The target was a 3'-5' exonuclease from Verrucomicrobiales.

Target sequence: MKNKPRIIKEAPDSPFGKRSFCLLDIETTGLSTDSCEITEIAVIRVDERFAITGEMSRLVRISGKVPWHITGITGITDALLRAEGQPLAAVLDETWDFMGRMPSYAHNASFDRRFLDANALRSGKDFRFPLECSIPVFKRLLPGRKGFGLTILAEHLRVSGGGAHRALADCRVLLGCLRKAHGITASI

Starting minibinder sequence: MPARLEAVVRNPEISGADKIDALMLHALKKHGPDSKIYKGAKRLLERSPGMKLSDIVDEAIDIYNRNQ

This is the structural model for those sequences.
């Protein structure tokens, strides 16, 4: 039971420029944690100089089907999941271990956290995914800006993106946006 | 609008209901539940019980494009 307040803020103890952190993204078959499944999970480890030091990406075996319109935005097909999808319980273990209790961020993290936590519960796991949202980070770094969707941020900050809803690519876009918003000009 | 999302919403073989689902998922995931894009599309769906799905899709696209 989660009864603690969720306070998302970049306190004096934020990791950016100070220590390693993770960026995470998921893909799903839809919006609802009750009726939809995770199809892909990706995490990148990033050091204090905003360099990637590790990455993992996994397609996830599902029990249902990927709707055509979801395949349309992600490129993830039933055939791909049958060929390459790994069991959800194992992917959750790998993800938890890879994150290594590092500060971890996702863009609009409540979506990712709800899916990850619901699926950890269903898989009999006793861990949860303590994700911070990256949107408040950008709000502080880019005051006065309207719109903090990842696609819009990437365009504003001139970060190259794949444009697709694929988890690892979206992690890399998020990192690029974080670099640019922190004034780092090295290409990613 | 991202190219893959635009391809979905313009595809005549994808139902209006599925186009709306794609737009809502994209808006929620990439812009968040507090975004004008997501809230505008959600209110449109709630207030448009008599509209054709194709008209709802067109209005949702317009809301998206106005609020990028």
């Amino acid at each position: 039971m989660k009864n603690k307040p969720r306070i998302i803020k970049e306190a004096p103890d934020s990791p950016f420029g100070k220590r390693s952190f993770c960026l995470l993204d998921i893909e799903t078959t839809g919006l609802s944690t009750d009726s939809c499944e995770i199809t892909e999970i990706a995490v990148i480890r990033v050091d204090e100089r905003f360099a990637i030091t590790g990455e993992m990406s996994r397609l996830v075996r599902i029990s249902g089907k990927v709707p055509w319109h979801i395949t349309g935005i992600t490129g993830i097909t039933d055939a791909l999941l049958r060929a390459e999808g790994q069991p959800l319980a194992a992917v959750l273990d790998e993800t938890w271990d890879f994150m290594g209790r590092m500060p971890s961020y996702a863009h609009n993290a409540s979506f990712d956290r709800r899916f990850l936590d619901a699926n950890a519960l269903r898989s009999g796991k006793d861990f949860r995914f303590p994700l911070e949202c990256s949107i408040p980070v950008f709000k502080r770094l880019l005051p006065g800006r309207k719109g903090f969707g990842l696609t819009i941020l990437a365009e504003h900050l001139r970060v190259s993106g794949g444009g697709a809803h694929r988890a690892l690519a979206d992690c890399r876009v998020l990192l690029g946006c974080l670099r640019k918003a922190h004034g780092i000009t090295a290409s990613i | 609008m991202p190219a893959r999302l635009e391809a979905v919403v313009r595809n005549p073989e994808i139902s209006g209901a599925d186009k709306i689902d794609a737009l809502m998922l994209h808006a929620l995931k990439k812009h968040g539940p507090d975004s004008k894009i997501y809230k505008g599309a959600k209110r449109l769906l709630e207030r448009s019980p008599g509209m054709k799905l194709s008209d709802i899709v067109d209005e949702a696209i317009d809301i998206y494009n106005r609020n990028q």

Every structure and binding outcome here was predicted, and none was measured.

The first candidate carried p.Lys30Met. The binder's Lys30, in helix 2, formed a salt bridge with target Asp170, lay against His165 and hydrogen-bonded to Leu150, backbone to backbone. The thing to know about this change is that it left predicted binding about the same, so it was not kept. Methionine lost the salt bridge but retained the rest and added packing against Leu150, perhaps an even trade.

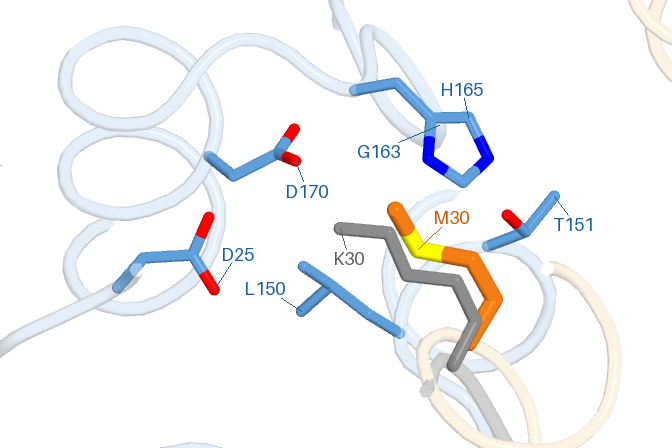
The p.Lys30Met change near target Leu150, His165 and Asp170, with the old side chain gray, the new one orange and target residues blue. Here and below, any dashes link polar atoms that lie close in one sampled model; the text counts only contacts that most of the models share.

Next came p.Lys30Pro, replacing the same lysine. Assessed for binding, this variant was predicted to be far weaker than the starting design. It had no reliable docked position. Proline lacks a backbone amide hydrogen and distorts helices, so it may have disrupted the backbone pairing that lysine and methionine both allowed.

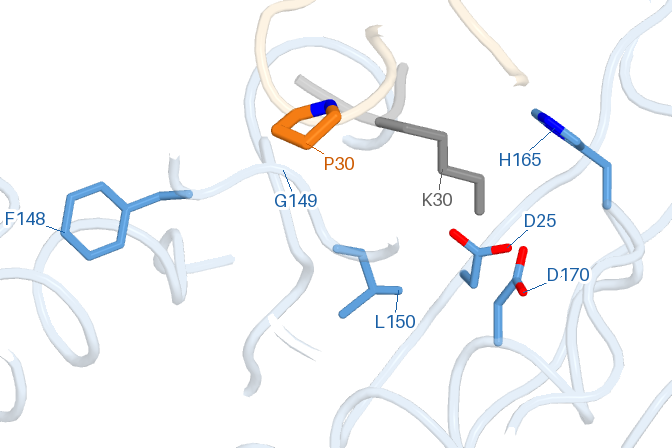
The p.Lys30Pro variant overlaid on the earlier pose, near target Leu150, His165 and Asp170.

Another candidate combined p.Arg4Met, p.Leu25Phe and p.His31Phe. Arg4, in helix 1, hydrogen-bonded to the backbone of target Gly72 and touched Ile73. In helix 2, Leu25 met target Gly30, Leu31 and Phe111, while His31 met target Gly149 and Ile152. When these changes were made, predicted binding went down sharply. The complex could not be modelled with confidence, and this candidate could not reveal which change was responsible.

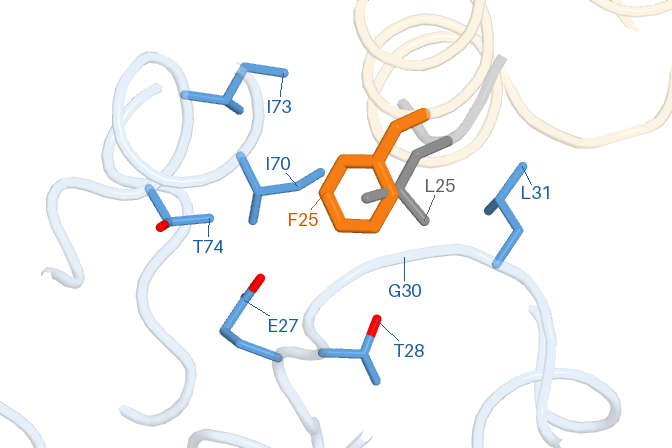
The p.Leu25Phe change near target Gly30, Leu31 and Ile73.

Then p.Arg4Met was tried alone, replacing the arginine beside target Gly72 and Ile73. It greatly weakened the predicted interaction, again leaving the placement uncertain. Methionine's side chain cannot donate a hydrogen bond, which probably mattered here. This change was enough to account for the previous result, so the phenylalanines remained unjudged.

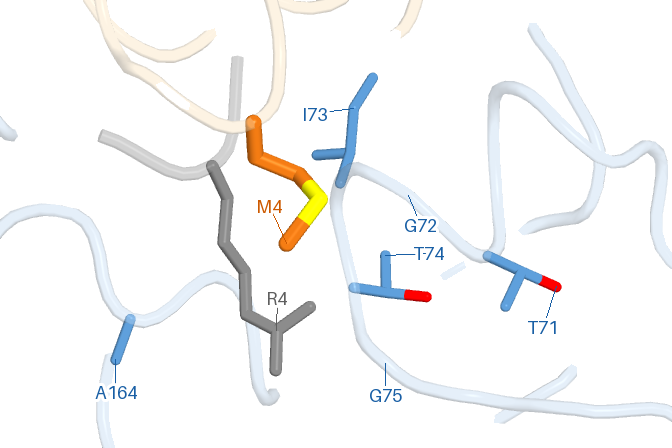
The p.Arg4Met change near target Gly72, Ile73 and Ala164.

The changes p.Asp18Asn, p.Met24Arg and p.Leu28Val all fell in helix 2. Asp18 touched target His69, Met24 grazed Leu31, and Leu28 packed against Leu31 and Phe111 while its backbone hydrogen-bonded to Asn108. The variant was predicted to bind less strongly than the starting design. No dependable complex emerged. A charge beside hydrophobic Leu31, or valine's poor fit in helices, might have contributed, but neither was isolated.

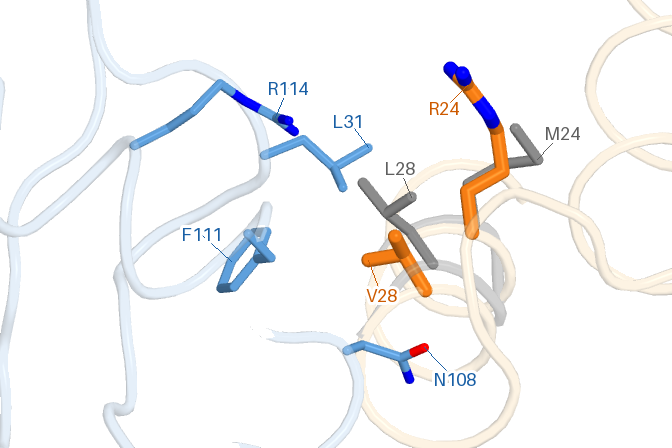
The p.Leu28Val and p.Met24Arg changes near target Leu31, Asn108 and Phe111.

The next candidate joined p.Ile14Met and p.Asp18Glu with p.Lys30Met. Ile14, in a loop, and Asp18 both touched target His69, and Lys30 bridged to Asp170. With these changes, predicted binding went up, and this became the best design so far. Met14 and Glu18 each reached target Trp68 as well as His69, with Glu18 hydrogen-bonding to Trp68. Met30 packed as it had alone, and binder Ala22 lost touch with His69. Since p.Lys30Met had been neutral, the longer reach toward Trp68 was the likely benefit, though neither neighboring change could be credited separately.

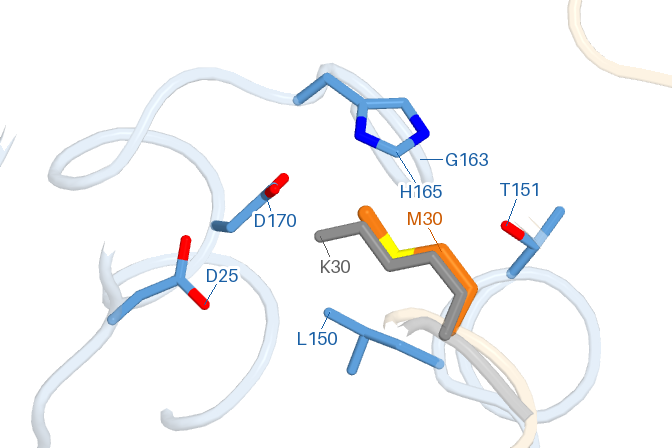
The p.Lys30Met change near target Leu150, Gly163 and His165.

On that design, p.Leu28Ala trimmed the leucine resting against target Leu31 and Phe111. It left the predicted interaction essentially unchanged and was not adopted. Alanine gave up the packing but kept the backbone hydrogen bond to Asn108, suggesting that the leucine side chain contributed little overall.

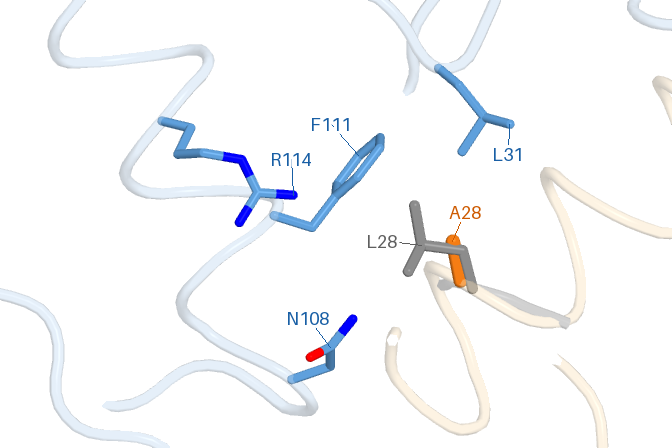
The p.Leu28Ala change near target Leu31, Asn108 and Phe111.

A further candidate carried p.Val8Met, p.Glu18Arg and p.Gln68Asp. Val8, in helix 1, lay against target Gly72 and Ile73, Glu18 engaged Trp68 and His69, and the binder's terminal Gln68 brushed Ile152. Its predicted binding was much weaker than that of the best design so far. The binding arrangement was unresolved. Arginine could not accept Trp68's hydrogen bond as glutamate had, a plausible cause, although the other changes may also have mattered.

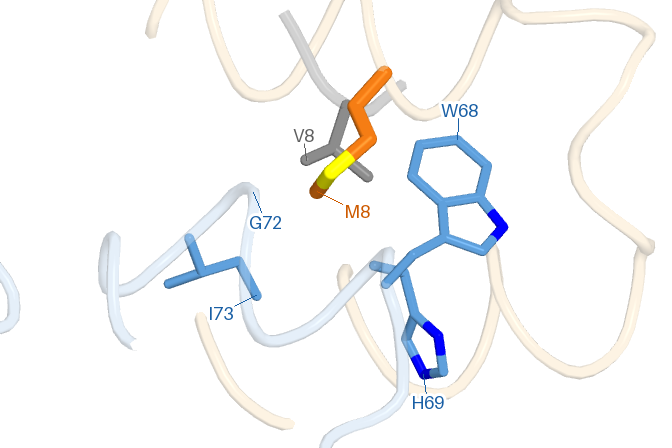
The p.Val8Met change near target His69, Gly72 and Ile73.

The change p.Asp21Glu lengthened a helix 2 residue that touched and hydrogen-bonded to target His69. Making it raised predicted binding, and it was carried forward. Glutamate kept those contacts, while binder Met24 now packed against target Leu31 and binder Leu25 against Ile73. The extra methylene may have let the helix settle more snugly without sacrificing the hydrogen bond.

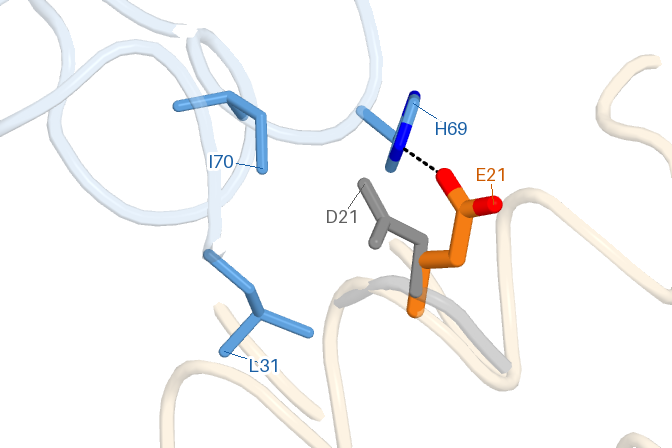
The p.Asp21Glu change near target Leu31, His69 and Ile70.

Next, p.Leu5Val, p.Glu21Ser and p.Leu25Val shortened side chains together. Leu5, in helix 1, touched target Ile73, Glu21 bonded to His69, and Leu25 nestled among Gly30, Leu31, Ile70, Ile73 and Phe111. The combination greatly weakened the modelled interaction. Val5 and Ser21 kept their partners, but Val25 lost target Gly30 and Phe111. Binder Glu18 also let go of Trp68, and Met24 of Leu31. New contacts from binder Pro2 to Gly163 and Ala22 to His69 apparently could not compensate for the looser fit.

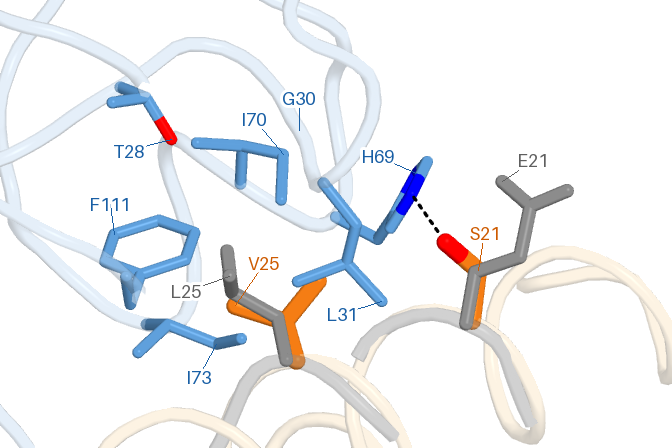
The p.Leu25Val and p.Glu21Ser changes near target Leu31, His69 and Phe111.

In helix 3, p.Ser48Ala replaced a serine that had no consistent contact with the target. The variant was predicted to bind more strongly than the best design so far, and took its place. Alanine made no consistent contact either, so the interface did not explain the gain. Its preference for helices may have steadied the binder's fold.

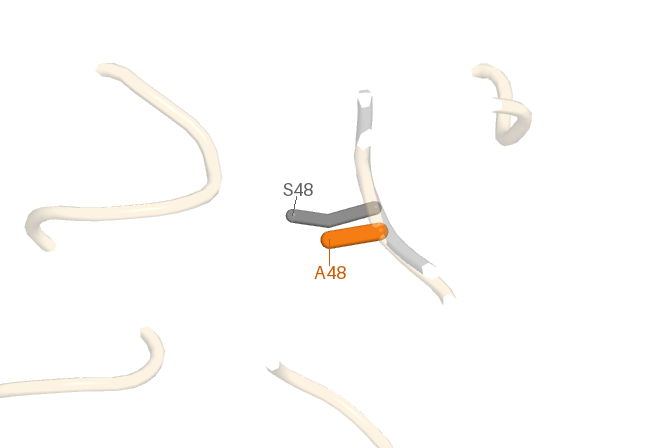
The p.Ser48Ala change, with no target residue near enough to draw.

The change p.Met24Trp put a large ring system where methionine touched target Leu31. With it, predicted binding fell steeply. Tryptophan still touched Leu31, but binder His31 lost contact with target Gly149. The rigid bulk may have nudged helix 2 out of position.

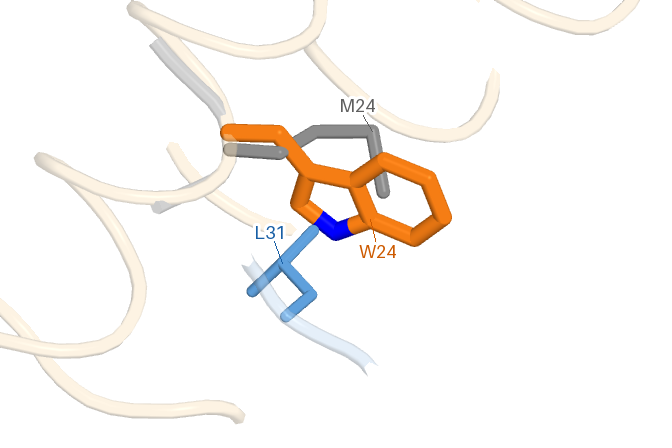
The p.Met24Trp change beside target Leu31.

Then p.Leu28Ile revisited the leucine beside target Leu31, Phe111 and Asn108. This change made little difference to the predicted interaction and was set aside. Isoleucine kept the packing but lost the backbone bond to Asn108. Binder Gln68 gained contact with Ile152, while Glu21 lost its packing against His69. Together with the alanine result, this suggested a tolerant position.

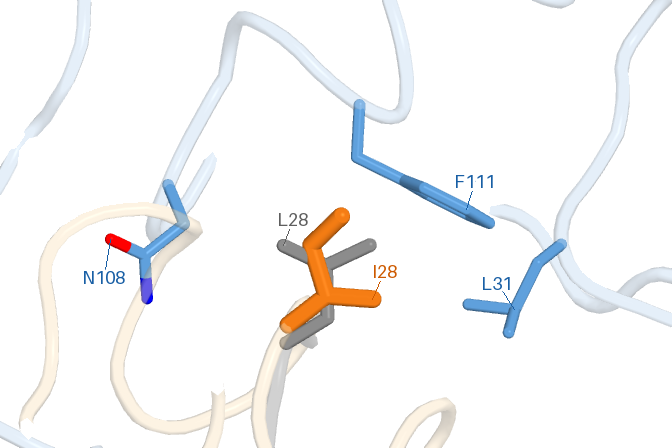
The p.Leu28Ile change near target Leu31, Asn108 and Phe111.

Another candidate combined p.Glu18Gln, p.Glu21Ile and p.His31Gly. Glu18 and Glu21 hydrogen-bonded to target Trp68 and His69 respectively, and His31 lay against Gly149 and Ile152. It was predicted to bind far less strongly than the best design so far. Gln18 and Ile21 touched His69 without those hydrogen bonds, and Gly31 only skimmed Ile135 and Gly149. Binder Met30 gained a backbone bond to His107, and Gln68 touched Ile152. Losses at both ends of helix 2 probably outweighed these additions, though their shares were unknown.

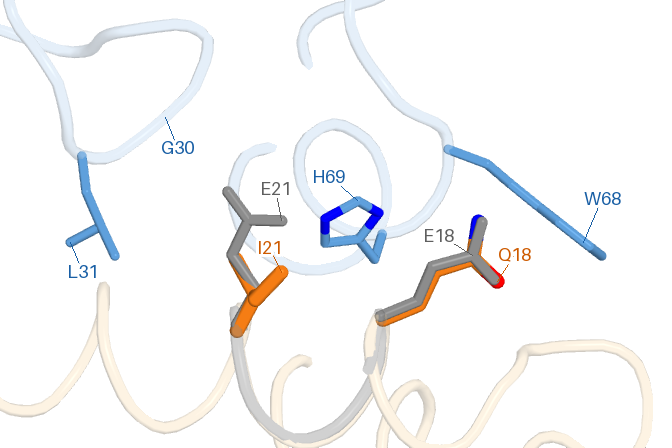
The p.Glu21Ile and p.Glu18Gln changes near target Trp68 and His69.

The change p.Met14Glu introduced a charge where the loop methionine rested against target Trp68 and His69. When it was made, predicted binding dropped markedly. Glu14 kept both contacts and added a hydrogen bond to His69's backbone, but binder Glu18 lost its hold on Trp68. Repulsion between the nearby glutamates may have cost more than the new bond supplied.

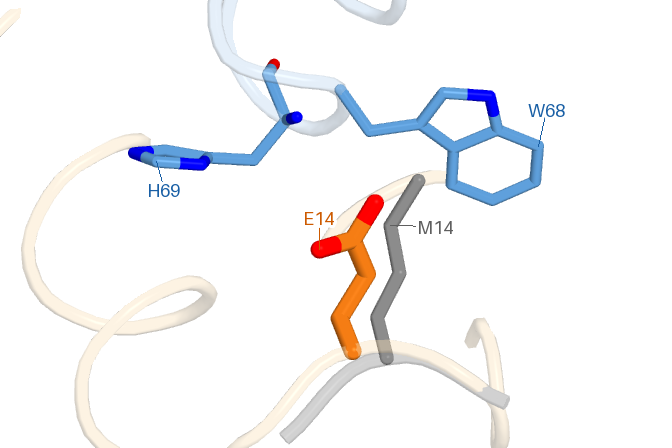
The p.Met14Glu change near target Trp68 and His69.

The best design overall carried p.Ile14Met, p.Asp18Glu, p.Asp21Glu, p.Lys30Met and p.Ser48Ala. It had a confidently modelled interface and was predicted to bind far more strongly than the starting design.

Final sequence: MPARLEAVVRNPEMSGAEKIEALMLHALKMHGPDSKIYKGAKRLLERAPGMKLSDIVDEAIDIYNRNQ

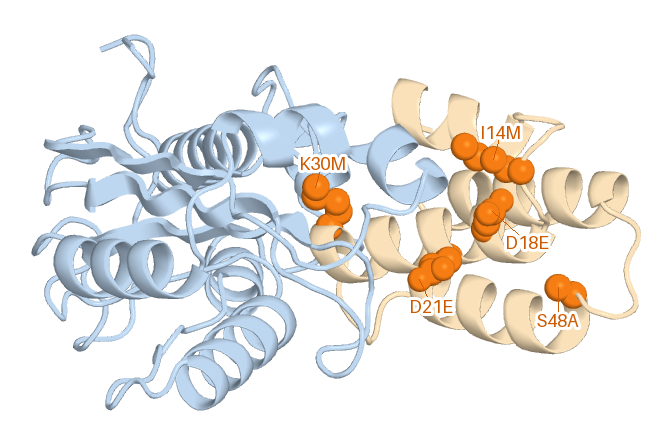
The final complex, with the target pale blue, the binder pale orange and the changed side chains as orange spheres.

Against this target, the predictions favored surrounding its Trp68 and His69 with an uncharged, hydrophobic side chain at binder position 14 and glutamates at 18 and 21. They also favored arginine at 4, which touched Ile73 and, in the final model, hydrogen-bonded to the backbone of Ala164 rather than Gly72. The target's hydrophobic patch around Leu31, Ile73 and Phe111 suited binder Met24 and Leu25, although position 25 was never varied alone.

Binder position 28 tolerated alanine or isoleucine, and position 30 took lysine or methionine, both preserving the backbone bond to Leu150. Away from the interface, alanine was preferred to serine at 48. Binder His26, bonded to target His165, and Lys29, salt-bridged to target Asp25 and Glu27, held their contacts but were never changed. The predictions argued against methionine at 4, glutamate at 14, tryptophan at 24, proline at 30, and combinations that broke Glu18's hydrogen bond to Trp68.